Fitting a helical minibinder to a Bro-N domain-containing protein

The site on this Bro-N domain-containing protein posed an awkward chemical problem. It consisted mostly of loops, with lysines and polar groups scattered among a few hydrophobic side chains, so a binder had to offer partners good enough to replace water. Structures and binding outcomes alike were computed, and nothing was measured.

Target sequence: MSKINFDDYNFEVISVETTGSYLLTLNKNSLTFDKSIAEALGYTSHVKPLLDRENKVFAIQACKANSLKSIPFSKPESQQKGSIKMQYGAIRNILRSLMGDKWKEEMRYQFKGDLIPDKKAMIFELEKFEELLPFISRNTK

Starting binder, 67 residues: MNYTPKEKRLIEITEEFVSDLEDLFFPDPSRRLESGDPADLENKEHRDFFIDMIEEFIYEVRQVLEQ

Predicted complex (target, then binder):
């Protein structure tokens, strides 16, 4: 009689790493945080924007609304339908100033975030950017 | 309603865009602008952000159609 017995196998627990796209895009006049970033941070209502100028690392860290210098981020999960789009010219200007001539004013720049779960934070290495054409670009085919 | 997967994705993108427009012009706890005020298209920075949203929507539509 053939009988499947779970204990007859030599199972090992394999590590499953959840990888979202975690894309942050710096557009000409906006910042777009992919929905996967909101999901990874538990759809936090507020984040603190953080910058390491020496290492050129931008980060956001989940926080409460009353935290000093926090900014609004996600709606609750049931209401957050897509990416988080924000104006925040001060953040955009600081990042473009830090990167200087490496970034062209007319181009867009995209970064893949790295999640730090125990800190409830996402970091973006600014020097690991992908340069994108403006949304209205003609250089395809 | 029996839309194809591509058509369903386009409907979703459009619904997301409409939701973003509602937040931009009729904000309730959501804040898209630093001031937290409704967008005013006579303000150049508000207008520029609005144009970015439109252009990004058009781009997303093109990405789906080119799948």
């Amino acid at each position: 009689m053939s009988k499947i017995n779970f204990d007859d196998y030599n199972f090992e627990v394999i590590s499953v790493e959840t990888t979202g796209s975690y894309l942050l895009t710096l557009n000409k006049n906006s910042l777009t945080f992919d929905k996967s970033i909101a999901e990874a941070l538990g759809y936090t209502s507020h984040v603190k924007p953080l910058l390491d100028r020496e290492n050129k690392v931008f980060a956001i860290q989940a926080c409460k609304a009353n935290s000093l210098k926090s900014i609004p981020f996600s709606k609750p999960e049931s209401q957050q339908k897509g990416s988080i789009k924000m104006q925040y010219g001060a953040i955009r200007n600081i990042l473009r100033s830090l990167m200087g001539d490496k970034w062209k004013e007319e181009m867009r720049y995209q970064f893949k975030g790295d999640l730090i779960p125990d800190k409830k934070a996402m970091i973006f290495e600014l020097e690991k950017f992908e340069e994108l054409l403006p949304f209205i670009s003609r250089n395809t085919k | 309603m029996n839309y194809t997967p591509k058509e369903k994705r386009l409907i979703e993108i459009t619904e997301e865009f409409v939701s973003d427009l509602e937040d931009l012009f009729f904000p309730d706890p959501s804040r898209r602008l630093e001031s937290g005020d409704p967008a005013d298209l006579e303000n150049k920075e508000h207008r520029d952000f609005f144009i970015d949203m439109i252009e990004e929507f058009i781009y997303e539509v093109r990405q789906v159609l080119e799948q």

At the start, the binder's first helix set D20 and D23 against target K85 and K75, while E34 in the connecting loop met target Y88. The second helix laid F49 across target S30 and K85 to Q87, hydrogen-bonded through D52 to target N29 and S30, and continued past target F135 and I136. Each mutant was made from, and compared with, the best design so far.

E34K left predicted binding about the same. The loop lost its contact with target Y88, while binder E55 gained a salt bridge to target R138.

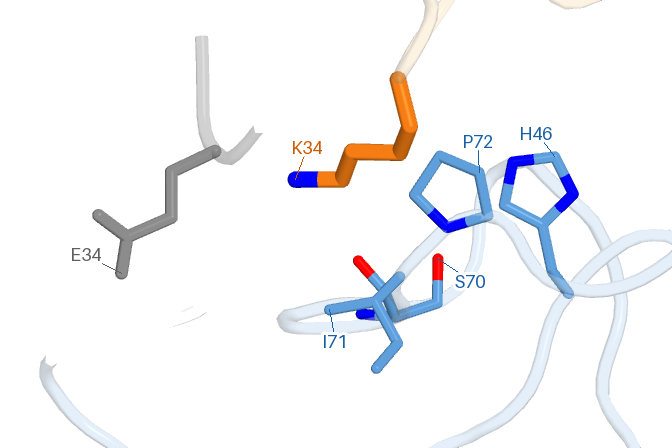
E34K near target H46 and S70 to P72, with the old binder overlaid on the new pose, the old side chain gray, the new one orange and target residues blue. The close-ups each come from a single predicted structure, whose polar contacts are dashed; only those that persist from model to model count as bonds in the text.

With F49L and E56W, the modelled interface was no better or worse. The smaller leucine kept only target Q87, while tryptophan retained target F135 and reached K85, perhaps making up for the lost ring.

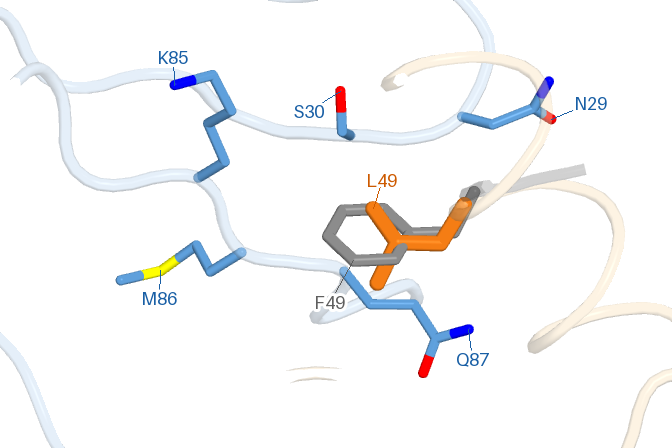
F49L beside target N29, S30 and K85 to Q87.

F49M with D52S was predicted to diminish binding. The binder could no longer be placed reliably, so there were no new contacts to interpret. An aromatic ring and a hydrogen-bonding carboxylate had gone together, and either loss could have mattered.

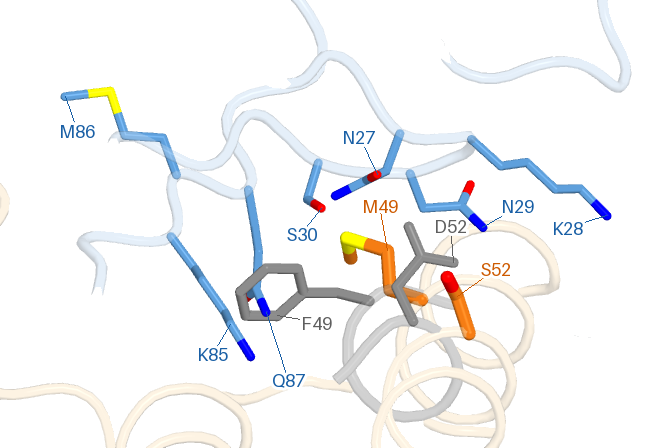
F49M and D52S with target N27 to S30 and K85 to Q87.

With D52I alone, the modelled interface deteriorated, again leaving the pose uncertain. Isoleucine cannot accept the hydrogen bonds that aspartate had made with target N29 and S30, which suggested that this loop needed a polar partner.

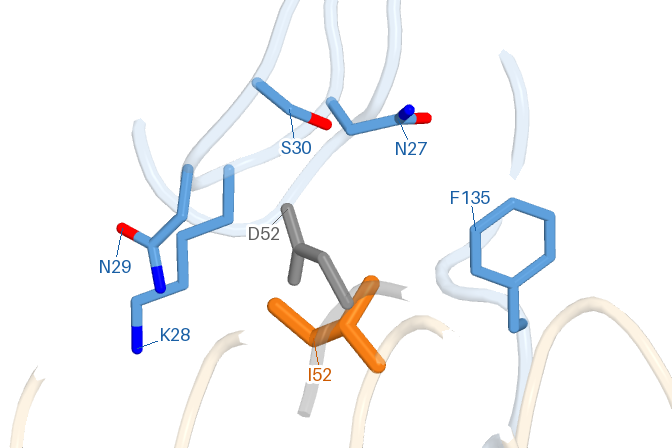
D52I beside target N27 to S30 and F135.

E16V and E34Q made little difference to predicted binding. Valine kept target G82 but lost K81, glutamine only grazed target Y88, and binder D52 added a hydrogen bond to target N29. Neither lost charge seemed essential.

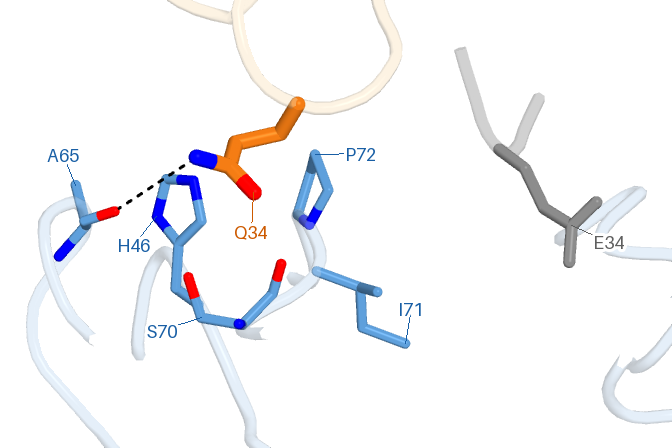
E34Q near target H46, A65 and S70 to P72, with the old binder overlaid on the new pose.

E45L with E56D was predicted to diminish binding, and no dependable pose emerged. E45 had bonded to target Q87 through its backbone, which leucine could also do. Shortening E56, which had rested against target F135, was thus a plausible but unproven cause.

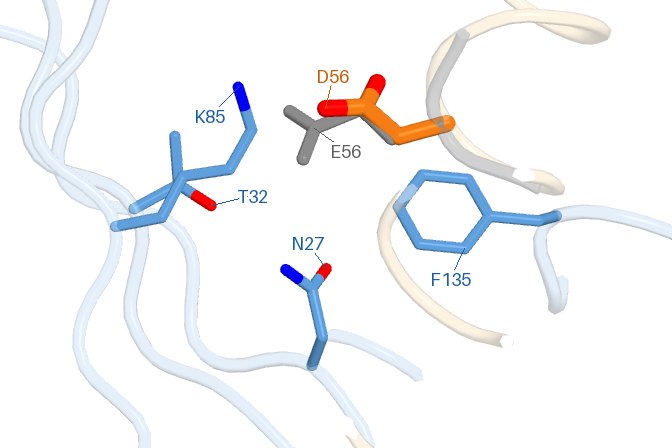
E56D with target N27, T32, K85 and F135.

R32G and E34W left the modelled interface about as good as before. Glycine brushed target P72, where arginine had held no lasting contact, while tryptophan lost target Y88 and found no stable partner for its large ring.

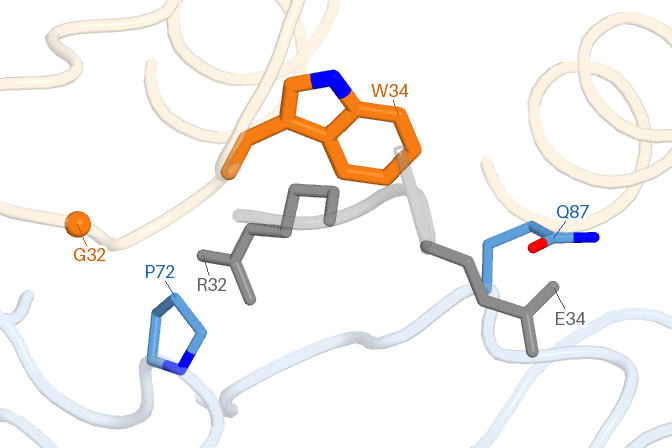
R32G and E34W near target P72 and Q87, with the old binder overlaid on the new pose.

E34R was also neutral for predicted binding. Arginine traded target Y88 for a hydrogen bond to the target's S70 backbone, and binder I58 met target I136. The starting design remained the best so far.

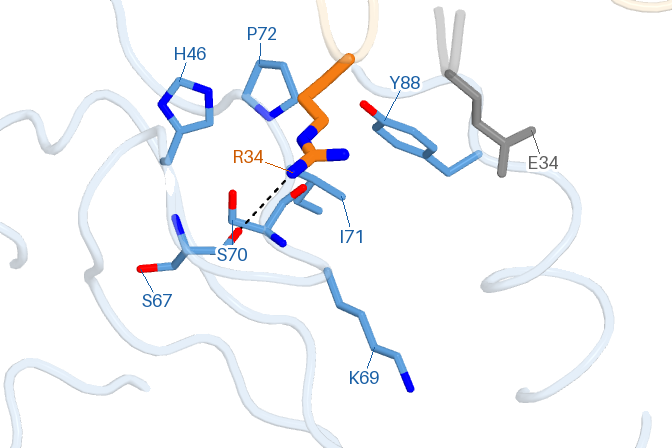
E34R near target H46, S67, K69 to P72 and Y88, with the old binder overlaid on the new pose.

With E16N and D52E, the modelled interface improved, and both mutations were carried forward. Glutamate, one methylene longer than aspartate, hydrogen-bonded to the target's K28 and N29 backbone and its N29 and S30 side chains, and also reached F135. Binder E34 gained hydrogen bonds to target Q87 and A90, though binder D48 lost target N29. Since N16 only skimmed target K81 and G82, the extra reach at 52 was the likelier explanation, but it was not tested alone.

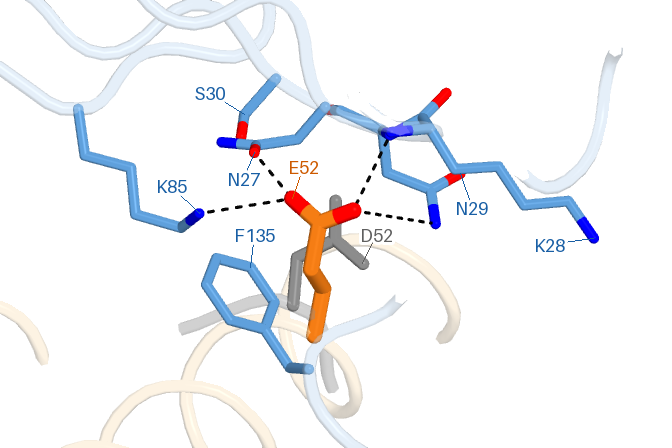
D52E with target N27 to S30, K85 and F135.

S19L brought no real change in predicted binding. Serine's hydrogen bond to target K75 gave way to leucine lying against target K81, while the binder's loop lost backbone hydrogen bonds to target Q87.

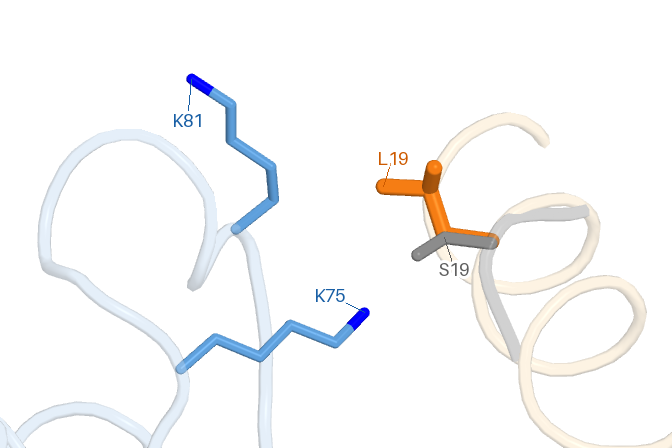
S19L beside target K75 and K81.

With L33K and E45L, predicted binding held level, although the pose moved. Lysine gave up leucine's contact with target Q87, and binder R32 lost its bonds to target K85 and Q87. L45 made a backbone hydrogen bond to that glutamine, which E45 had by then only grazed, showing that this bond needed no acidic side chain.

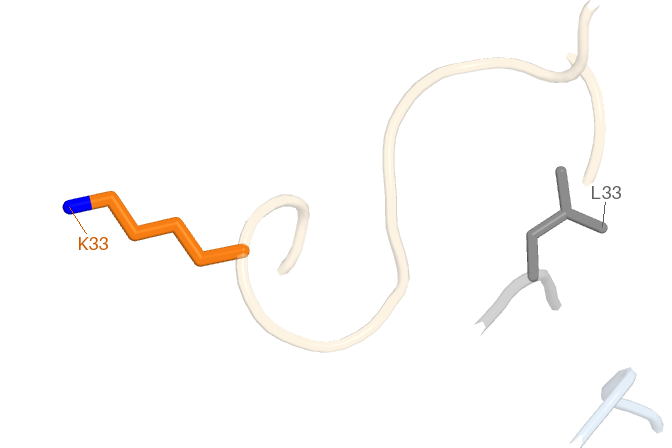
L33K, with the old binder overlaid on the new pose and no target residue close enough to draw.

R32V was predicted to boost binding and became the best design so far. In this background, arginine had bonded to the target's K85 backbone but also held its positive charge near target K75. Valine gave up both, kept the main-chain hydrogen bond to target Q87, and binder E34 regained target Y88. Relief of repulsion was a reasonable inference. The neutral result with R32G had involved a second mutation and a background without that close approach of charges.

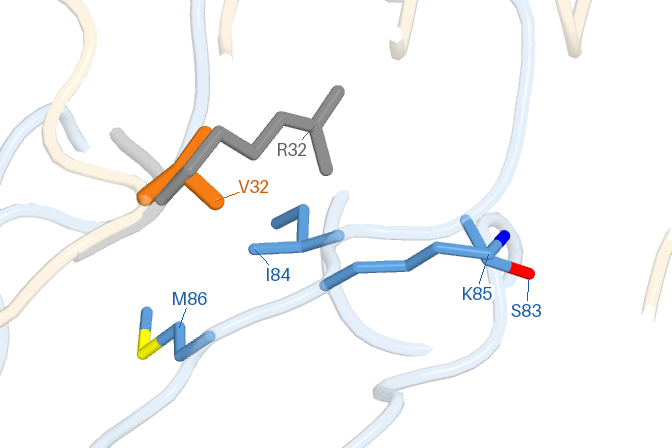
R32V beside target S83 to M86.

When D23E, E45K and E55A were combined, the modelled interface deteriorated. E23 kept the salt bridge to target K75, and K45 still just brushed target Q87. Alanine retained target I136 but lost the salt bridge E55 had been making to R138. The binder's loop also left target Q87 for I71, P72 and S74. No single mutation could be blamed.

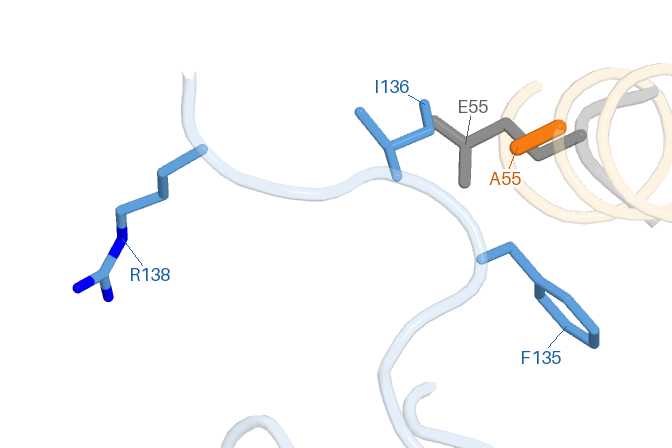
E55A with target F135, I136 and R138.

N16E with F50L left predicted binding essentially unchanged and was not kept. Glutamate rested against target G82, and neither residue at 50 engaged the target consistently. The loop again exchanged target Q87 for I71 and S74, so that rearrangement did not necessarily carry a net cost.

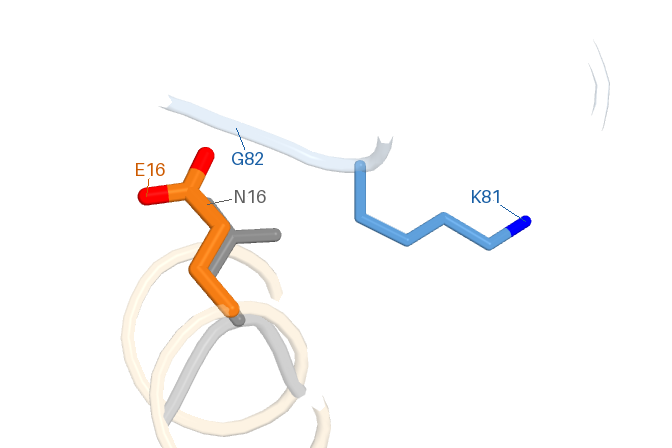
N16E beside target K81 and G82, in the mutant with F50L.

N16E with D28E was predicted to boost binding, and both were retained. The restored glutamate lay against target K81 and G82, where an acid should suit the nearby lysine. However, binder residue 28 made no lasting contact before or after, and binder E34 lost hydrogen bonds to target Q87 and G89. The contacts did not clearly explain the gain.

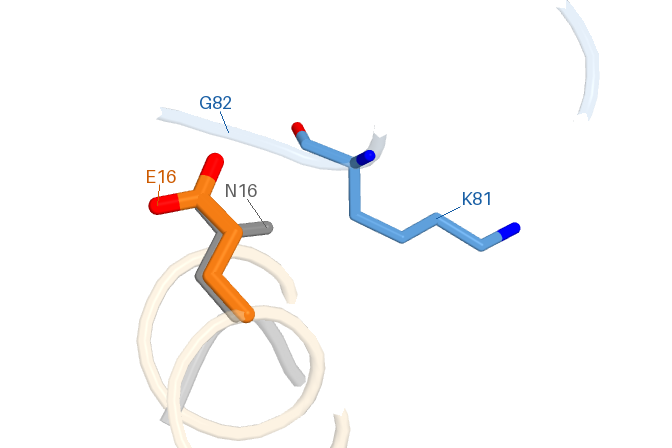
N16E beside target K81 and G82, in the mutant with D28E.

With T14I, P29G and Y59R, the modelled interface improved, and all three were kept. Tyrosine had simply leaned on target F135. Arginine preserved that contact and hydrogen-bonded to the target's L133 and P134 backbone, whose carbonyls are natural partners for a guanidinium group. This may have outweighed its proximity to the positive target R108 and the loss of binder E34's bond to target A90. Binder positions 14 and 29 stayed out of steady contact, but could have contributed through the fold.

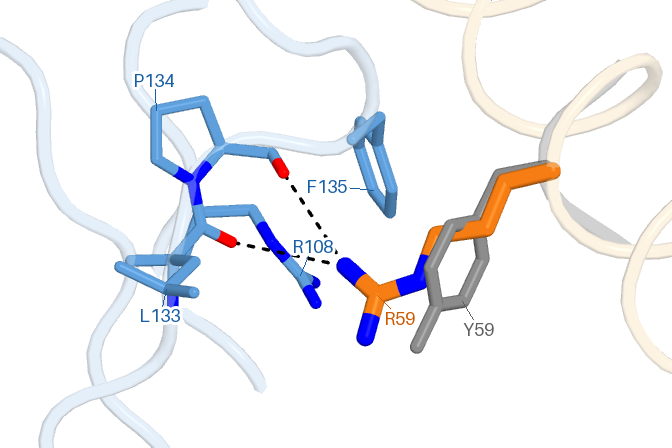
Y59R with target R108 and L133 to F135.

That mutant was the best overall, with a confidently modelled interface and predicted binding far better than at the start. It carried T14I, D28E, P29G, R32V, D52E and Y59R, with position 16 back to glutamate.

Final binder: MNYTPKEKRLIEIIEEFVSDLEDLFFPEGSRVLESGDPADLENKEHRDFFIEMIEEFIREVRQVLEQ

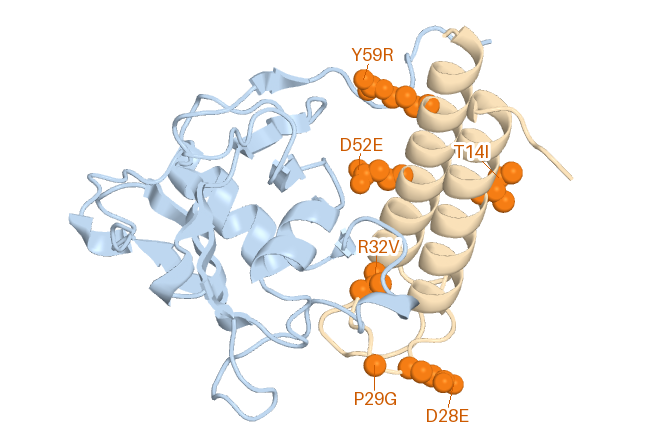
The final complex, with the target pale blue, the binder pale orange and side chains differing from the start as orange spheres.

The predictions favored a binder that answered the target's exposed backbone as well as its side chains. They pointed most clearly to a carboxylate at binder position 52, probably glutamate, facing target K28 to S30. The best design also placed an arginine at 59 against the backbone beside target F135, a hydrophobic residue at 49 over target M86 and Q87, and E55, E56 and I58 along target F135 and I136. Binder D20 and E56 paired with target K85, and D23 with K75, though neither aspartate's charge was ever removed. In the loop, the predictions preferred valine to arginine at 32, with its backbone bonded to target Q87, while positions 16 and 34 tolerated varied chemistry. They argued against a hydrophobic residue at 52 or a positive charge beside target K75 and, less firmly because the mutations came in combination, against shortening the side chains at 55 and 56.